# Design review: an antibody Fv against a ThiS family protein

The target is a ThiS family protein from Clostridia: MNITVQLYPPLKFPDGAEYHQLEVKEGLSIGDLLKRLEAEGAFGDYSYQAVFAMVENDVAINDYILKAGQTVKILLRPAGG

The starting Fv, numbered sequentially along each chain: VH: QVQLVQSGAEVKKPGSSVKVSCKASGGSIRNYIISWVRQAPGQGLEWMGWILAVLDMANYAQKFQGRVIITADESSNTAYMELNSLKSEDTAVYYCAKQNFYIRNAESDDDDRGVDIWGQGTMVTVSS VL: DIVLTQTPLSLPVSLGDQASISCRSSQSLLDSDGDTDLHWYLQKPGQSPKLLIYKVSNRASGVPDRFSGSGSGTDFTLKISRVEAEDLGVYFCSQFTLPNDSTFGAGTKLELK

Modelled complex:
């Protein structure tokens, strides 16, 4: 299935693109996607634990199972307390 | 129905700390964005910060950075707000509120949009 | 750093009047996704605030259709087509965008003439 991944600054794909379409297997979770993107260098020096995901403007947690055609937006977590 | 029940009123001396609890029932705080908002007597609403426990993610208003600590205990289904180094201007009603957001997870097709729950408020009085 | 400016701060009305409350943001609330996290609350005396309108124009559960929200960018409006006694209180606009901070307008007191 195909999904779109959009990275928000300062996150960027290694090629400098803001978004990629990815072919992924059905049943892929947000957690699996984040680990894959970290391994592919999409987060630079940030770990996948420093980001969070949104799907269609809703927060998506790690166990959410992606559906074909969805856009996943990935942002840095706020600095926090 | 989701409900948020807060701890009782407190009277504190300047320089001390207060920790207000916010217990959820009818749902799990793990998946809620819980905001803390205060209201001084006769004044408007002032946001203090929020927490999303499932992501271990929190944010604080600049004014309270370094004085406020917001936490969640999933086992007791309770969020907490601790405010340190209290001053007389910290006298206010303190509210917790579940934000109107939908959280996507493995089991959820439910839509919580249009549902917003506030606790009953906790009066904190800071006086000598 | 977002400031929400509400006008008027006090709005005296007769029952049955149309009421209109403005909220102006110091910067655009339109995010890169085309979404706008501008909300409206009503606080009645002695009560917690209650959500009326979320994301500019969506009525919260149980809110009568005499309430409507509109606007874009920096300028937003809450309208009540026919004011009823239970509508009296203080109205707040608020903005909240993940992962950012939240802010509230100063409030508009809707009260009888």
């Amino acid at each position: 299935m195909n999904i779109t991944v959009q990275l928000y600054p300062p996150l960027k794909f290694p090629d400098g693109a803001e978004y990629h379409q990815l072919e992924v297997k059905e049943g892929l979770s947000i957690g699996d996607l984040l680990k894959r993107l970290e391994a592919e260098g999409a987060f630079g020096d940030y770990s996948y634990q420093a980001v969070f995901a949104m799907v269609e403007n809703d927060v998506a947690i790690n166990d959410y199972i992606l559906k074909a055609g969805q856009t996943v937006k990935i942002l840095l977590r706020p600095a926090g307390g | 129905q989701v409900q948020l029940v807060q701890s009782g009123a407190e009277v504190k001396k300047p320089g001390s700390s207060v920790k207000v609890s916010c217990k959820a029932s009818g749902g799990s705080i793990r998946n809620y964005i819980i905001s803390w908002v205060r209201q001084a007597p006769g004044q408007g609403l002032e946001w203090m910060g929020w927490i999303l426990a499932v992501l271990d993610m929190a944010n604080y208003a600049q004014k309270f950075q370094g004085r406020v600590i917001i936490t969640a205990d999933e086992s007791s289904n309770t969020a907490y707000m601790e405010l340190n180094s209290l001053k007389s201007e910290d006298t206010a009603v303190y509210y917790c509120a579940k934000q109107n957001f939908y959280i996507r997870n493995a089991e959820s097709d439910d839509d919580d949009r249009g549902v917003d729950i506030w606790g009953q408020g906790t009066m904190v009085t800071v006086s000598s | 750093d977002i400031v929400l400016t509400q006008t008027p701060l006090s709005l005296p009305v007769s029952l049955g009047d149309q009421a209109s409350i403005s909220c102006r943001s110091s910067q655009s609330l339109l995010d890169s996704d085309g979404d706008t996290d501008l909300h409206w609350y009503l606080q009645k005396p002695g009560q917690s605030p209650k959500l009326l309108i979320y994301k500019v124009s969506n009525r919260a559960s149980g809110v009568p259709d005499r309430f409507s929200g509109s606007g874009s960018g920096t300028d937003f409006t809450l309208k009540i087509s026919r004011v009823e006694a239970e509508d009296l209180g203080v109205y707040f606009c608020s903005q909240f965008t993940l992962p950012n901070d939240s802010t509230f307008g100063a409030g508009t007191k809707l009260e009888l003439k």

All structures and outcomes here are computed predictions rather than measurements, and real binding may differ.

## The light-chain loops and the middle of CDR-H3

The light S32N form of the binder is predicted to grip the target about as tightly as the starting design. In CDR-L1, the serine hydrogen-bonds to target Y8, whereas the asparagine rests against target Q6 and bonds there instead. One polar contact seems to substitute for another, and the starting sequence remains the working design.

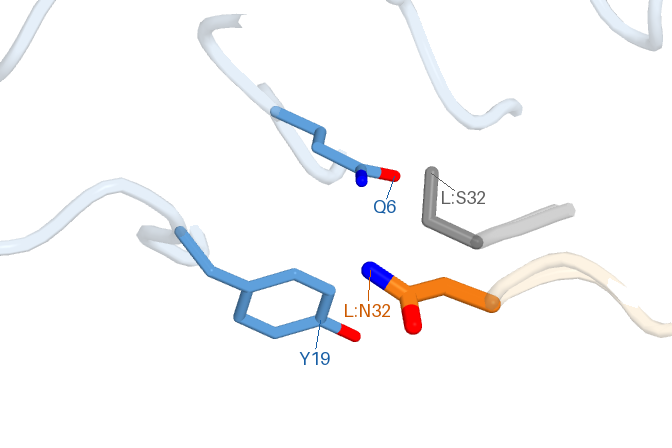
Light S32N near target Q6 and Y19, with the old binder overlaid on the new pose, the old side chain gray, the new one orange and target residues blue. The close-ups each come from a single predicted structure, whose polar contacts are dashed; the description keeps to bonds found in a majority of the models.

For light L98E, predicted binding to the target is lower. The leucine in CDR-L3 only grazes target V59, and the glutamate variant cannot be placed on the target with confidence. A negative charge may be unwelcome beside this nonpolar residue, though there are no reliable new contacts to check that against. Leucine stays.

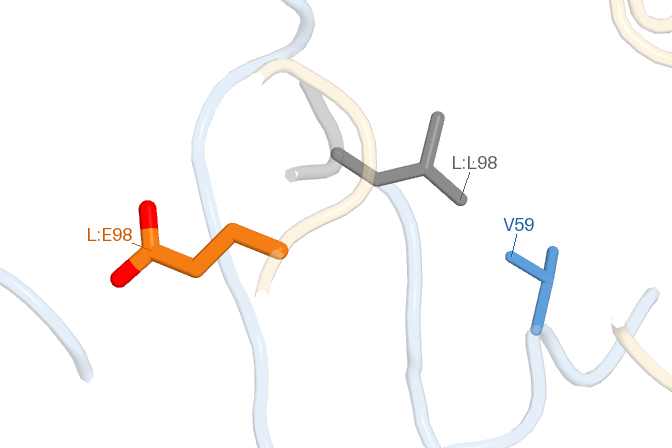
Light L98E beside target V59.

Light N100M appears to improve modelled binding and joins the working design. Neither asparagine nor methionine holds a consistent contact with the target from this CDR-L3 position, so the contacts do not explain the gain.

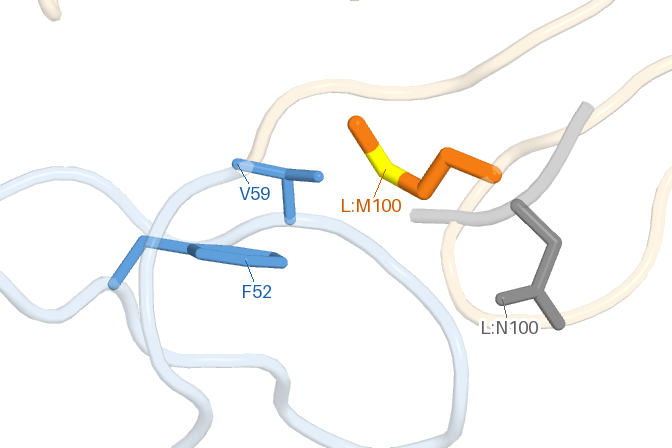
Light N100M with target F52 and V59, the old binder overlaid on the new pose.

The heavy R104L form is expected to hold the target about as tightly as the working design. This CDR-H3 arginine forms salt bridges with target E56 and D58 and hydrogen-bonds to target Y64 and the V55 backbone. Leucine gives those up, and heavy Y60 loses touch with target G81. However, leucine still lies against target V55, D58, A60 and Y64 and keeps the backbone hydrogen bonds with V59 and I61. Fit and backbone pairing may therefore matter more here than charge. Arginine is retained.

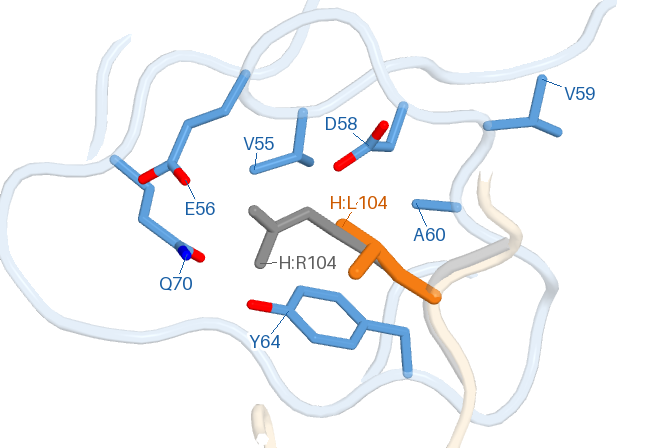
Heavy R104L among target V55, E56, D58, V59, A60 and Y64.

For light D33S, computed binding is steady. The salt bridge from this CDR-L1 aspartate to target K73 becomes a hydrogen bond from serine, while light D35 comes into contact with target N57. These contacts may make up for the lost charge pair, and the mutation is not carried forward.

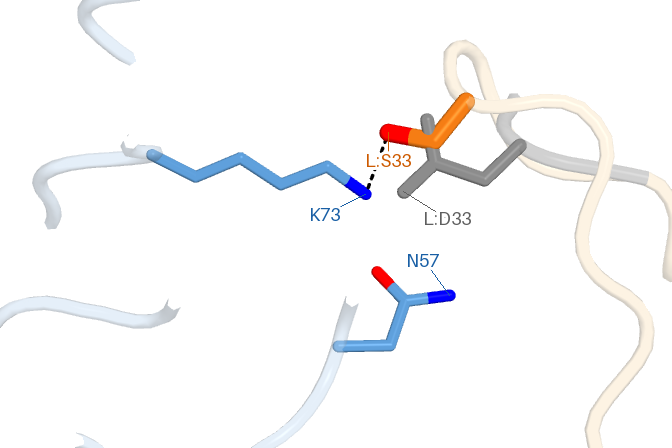
Light D33S with target N57 and K73.

## The heavy-chain loops around target D58, V59, I61 and P78

Heavy L52F appears to impair predicted binding. Both leucine and phenylalanine lean on target V59 from CDR-H2, so the larger ring finds no new partner, and heavy Y60 loses its contact with target G81. The site may suit the size and shape of leucine better than a rigid ring, and leucine is kept.

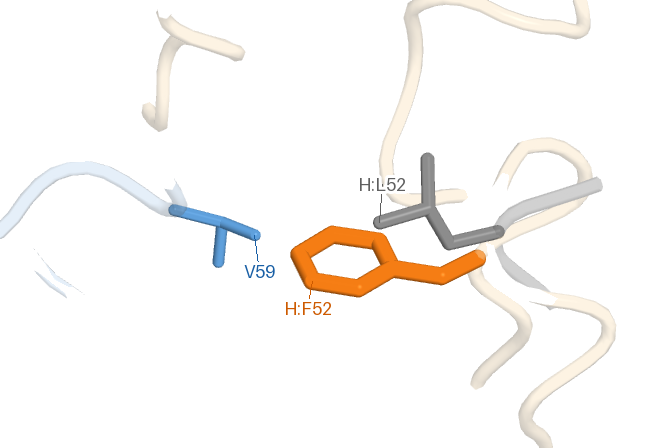
Heavy L52F next to target V59.

The heavy L55V form is modelled to grip the target about as tightly as the working design. Valine preserves this CDR-H2 position's contact with target I61 and its backbone hydrogen bond to target R77. Elsewhere, heavy I103 reaches target I61 and light L98 reaches target Y8, while heavy W50 and Y60 part from target P78 and G81, respectively. The shifts seem to balance, and leucine remains.

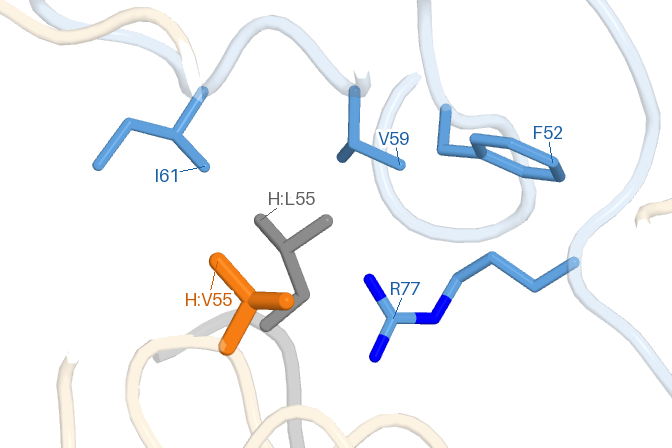
Heavy L55V with target F52, V59, I61 and R77.

For heavy N105S, predicted binding is higher, and the mutation enters the working design alongside light N100M. Serine sits against target I61 just as asparagine does, and heavy Y60 loses contact with target G81. A smaller side chain may let this stretch of CDR-H3 settle more easily, but the contacts show no clear cause.

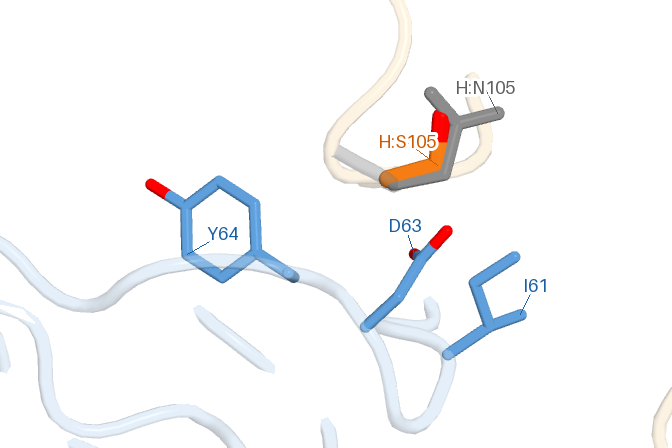
Heavy N105S near target I61, D63 and Y64.

Heavy L55F appears to have little effect on computed binding. Phenylalanine keeps the contact with target I61 and spreads onto target F52 and R77, but the backbone hydrogen bond to R77 disappears. Heavy R104 also gains a hydrogen bond to target Y64, while light S32 loses one to target K73. The broader contact may only offset what is lost, and the variant is set aside.

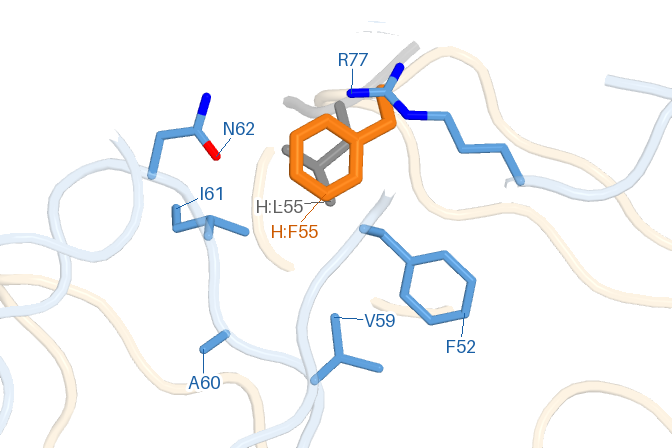
Heavy L55F among target residues including F52, I61 and R77.

The heavy N59Y form has much the same predicted grip as the working design. Either side chain meets target P78 from CDR-H2, and the variant adds the hydrogen bond between heavy R104 and target Y64. The ring reaches no further target residue, which may be why it adds little. Asparagine stays.

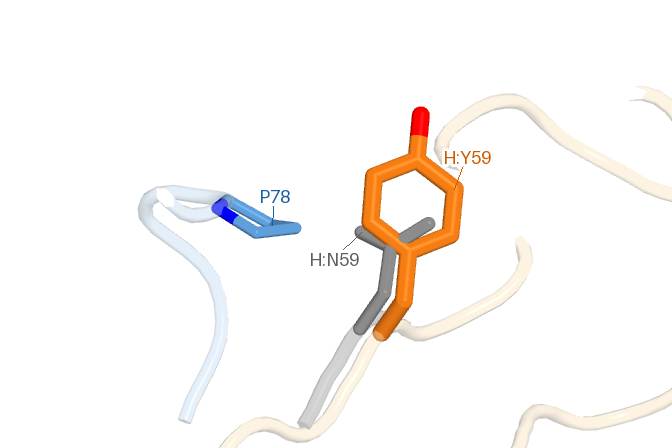
Heavy N59Y beside target P78.

For heavy R113K, modelled binding is lower. Both residues form a salt bridge from CDR-H3 to target D58, so the presence of that contact does not account for the difference. Arginine's broad, flat charged group may engage the carboxylate or support the loop better than lysine's amine does. Arginine is kept.

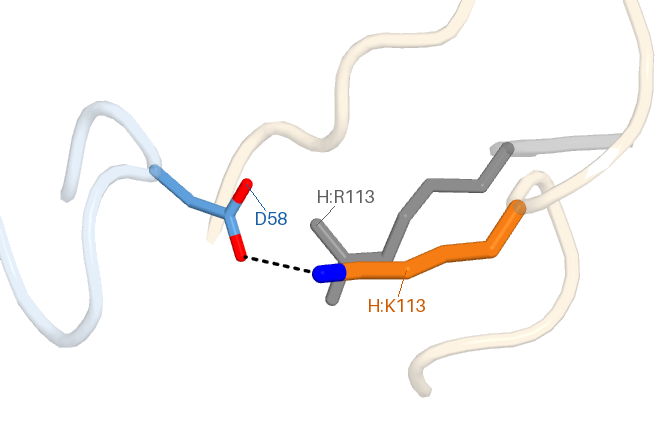
Heavy R113K with target D58.

Heavy L52H appears to impair predicted binding severely and is rejected. In the current working design the leucine only brushes target V59 and I61, as does histidine. Around it, heavy I33 meets target V59, heavy R104 bonds to target Y64, and light S32 moves its hydrogen bond from target K73 to Q6. Taken with heavy L52F, this suggests that rings fit poorly here, and that a polar ring beside nonpolar target residues costs still more.

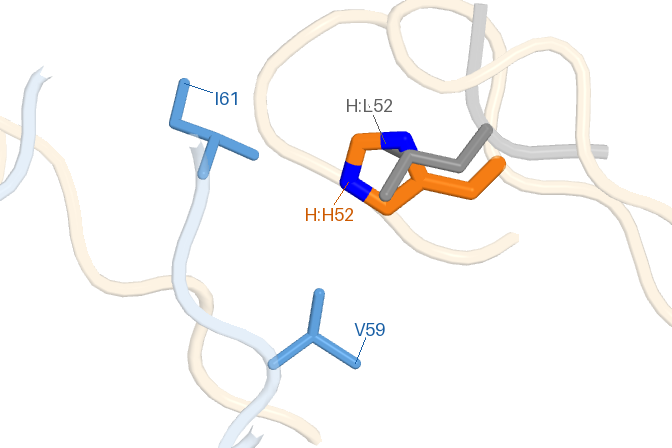
Heavy L52H near target V59 and I61.

## The CDR3 loops and the edge of CDR-H2

The light L98Y form is predicted to grip the target about as tightly as the working design. Leucine at this stage contacts target M54, while tyrosine covers target F52, M54, V59 and L75. Heavy R104 also bonds to target Y64, and light D35 meets target N57. This nonpolar patch seems to accept an uncharged ring more readily than glutamate, but the wider contact brings no clear benefit, so leucine remains.

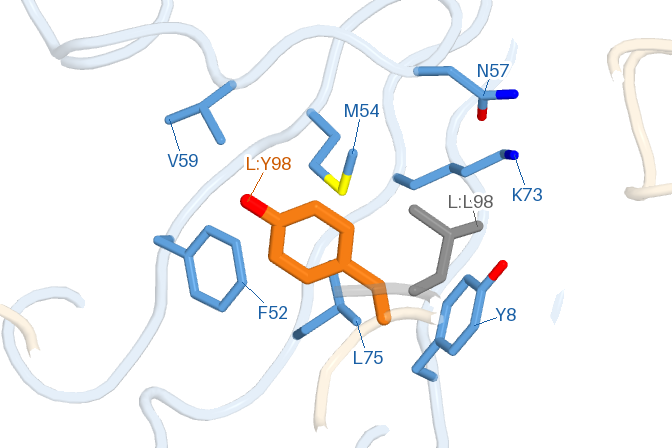
Light L98Y among target residues including F52, M54, V59 and L75.

For heavy R104H, expected binding is lower. Histidine keeps the hydrogen bonds to the backbone of target V55, V59 and I61 and touches much the same surface, and heavy Y102 gains a backbone hydrogen bond to target D58. The salt bridges to target E56 and D58 vanish, but leucine loses them too without a clear penalty in an earlier working design. A poorer fit of the rigid, polar ring is thus a likelier cause than charge alone. Arginine stays.

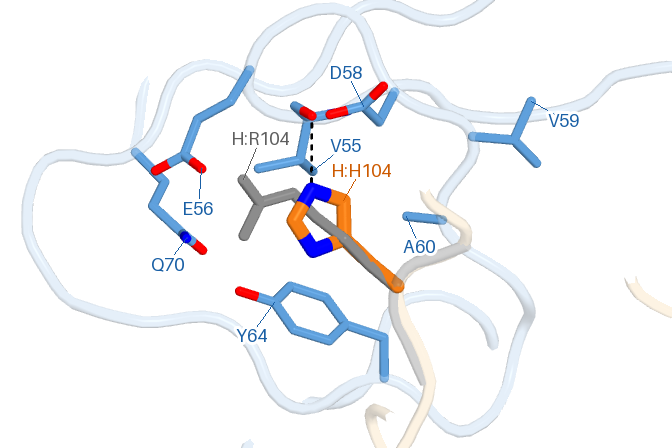
Heavy R104H among target V55, E56, D58, V59, A60 and Y64.

Heavy A58P appears to weaken modelled binding. The backbone of this CDR-H2 alanine hydrogen-bonds to that of target G81, whereas proline loses the bond and only skims target P78. Proline lacks an amide hydrogen and restricts backbone shape, either of which could disrupt the pairing. Alanine is retained.

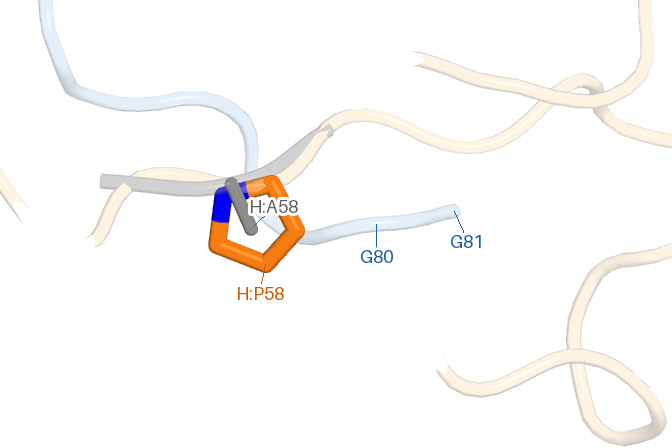
Heavy A58P with target G80 and G81.

The heavy Y102H form is computed to hold the target about as firmly as the working design. Both rings rest against target D58 from CDR-H3, which suggests that either can supply this contact. Heavy R104 gains its hydrogen bond to target Y64, and light S32 loses its bond to target K73. Tyrosine stays.

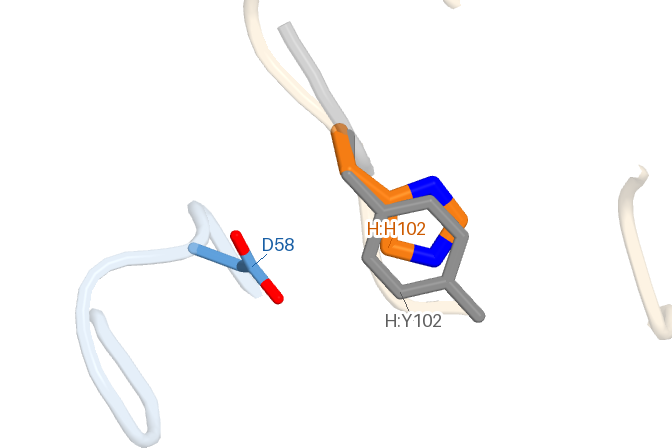
Heavy Y102H beside target D58.

For light P99M, predicted binding is higher, and the mutation is adopted. Proline in CDR-L3 contacts target F52, while methionine reaches both F52 and P78. Heavy Y60 regains contact with target G81, and heavy R104 bonds to target Y64. In exchange, heavy A58 and light S32 lose their hydrogen bonds to target G81 and K73, respectively, and light L98 leaves target M54. The flexible nonpolar side chain may cover its patch better, although freeing the loop from proline could also contribute.

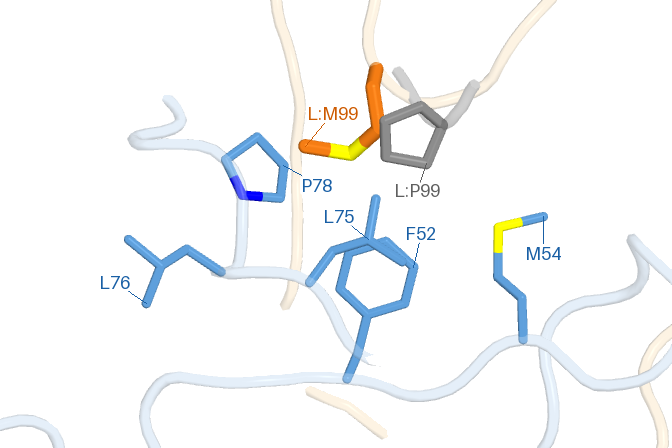
Light P99M with target F52, M54, L75, L76 and P78.

Heavy I103V appears to leave predicted binding about the same. Isoleucine in CDR-H3 presses against target V59, while the shorter valine makes only glancing contact with target V59 and I61. The extra carbon seems to matter little, and the working design keeps isoleucine.

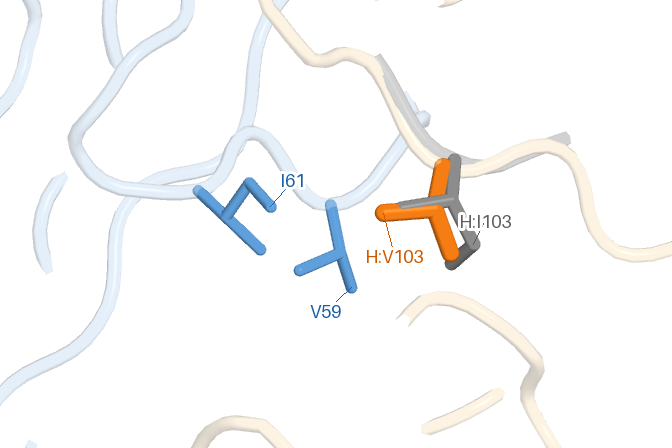
Heavy I103V near target V59 and I61.

## The whole interface

The best design overall carries heavy N105S + light P99M + light N100M. It is predicted to bind far better than the starting design, and its interface is modelled with confidence.

Its sequence: VH: QVQLVQSGAEVKKPGSSVKVSCKASGGSIRNYIISWVRQAPGQGLEWMGWILAVLDMANYAQKFQGRVIITADESSNTAYMELNSLKSEDTAVYYCAKQNFYIRSAESDDDDRGVDIWGQGTMVTVSS VL: DIVLTQTPLSLPVSLGDQASISCRSSQSLLDSDGDTDLHWYLQKPGQSPKLLIYKVSNRASGVPDRFSGSGSGTDFTLKISRVEAEDLGVYFCSQFTLMMDSTFGAGTKLELK

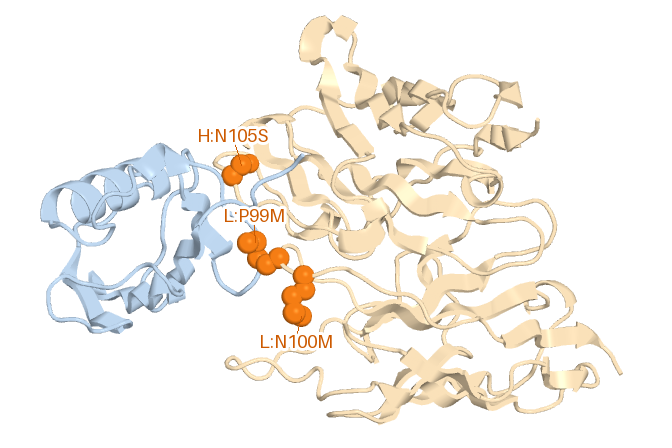
The final complex, with the target pale blue, the binder pale orange and the side chains of heavy N105S + light P99M + light N100M as orange spheres.

The predictions favor a CDR-H3 that follows the target from V55 to Y64. Heavy R104 pairs its backbone with target V59 and I61, and its side chain can be arginine or leucine, but histidine is disfavored. Serine is preferred to asparagine at heavy 105, beside target I61, and arginine to lysine at heavy 113, opposite target D58.

In CDR-H2, they favor leucine at heavy 52, despite its faint contact, and alanine over proline at heavy 58, whose backbone pairs with target G80 in the final design. Heavy W50, V54 and M57 supply nonpolar contacts across target F52, I61 and P78, though no variant tests them. Heavy 55 accepts nonpolar side chains of several sizes, and heavy 59, 102 and 103 each tolerate the replacement tried.

On the light chain, the predictions favor methionine at 99, against target F52 and P78, and at 100, where its role is unexplained. Light 98 suits leucine or tyrosine, and light 32 and 33 tolerate the polar swaps tried. The changes they argue against are rings at heavy 52, especially histidine, along with proline at heavy 58, histidine at heavy 104, lysine at heavy 113 and glutamate at light 98.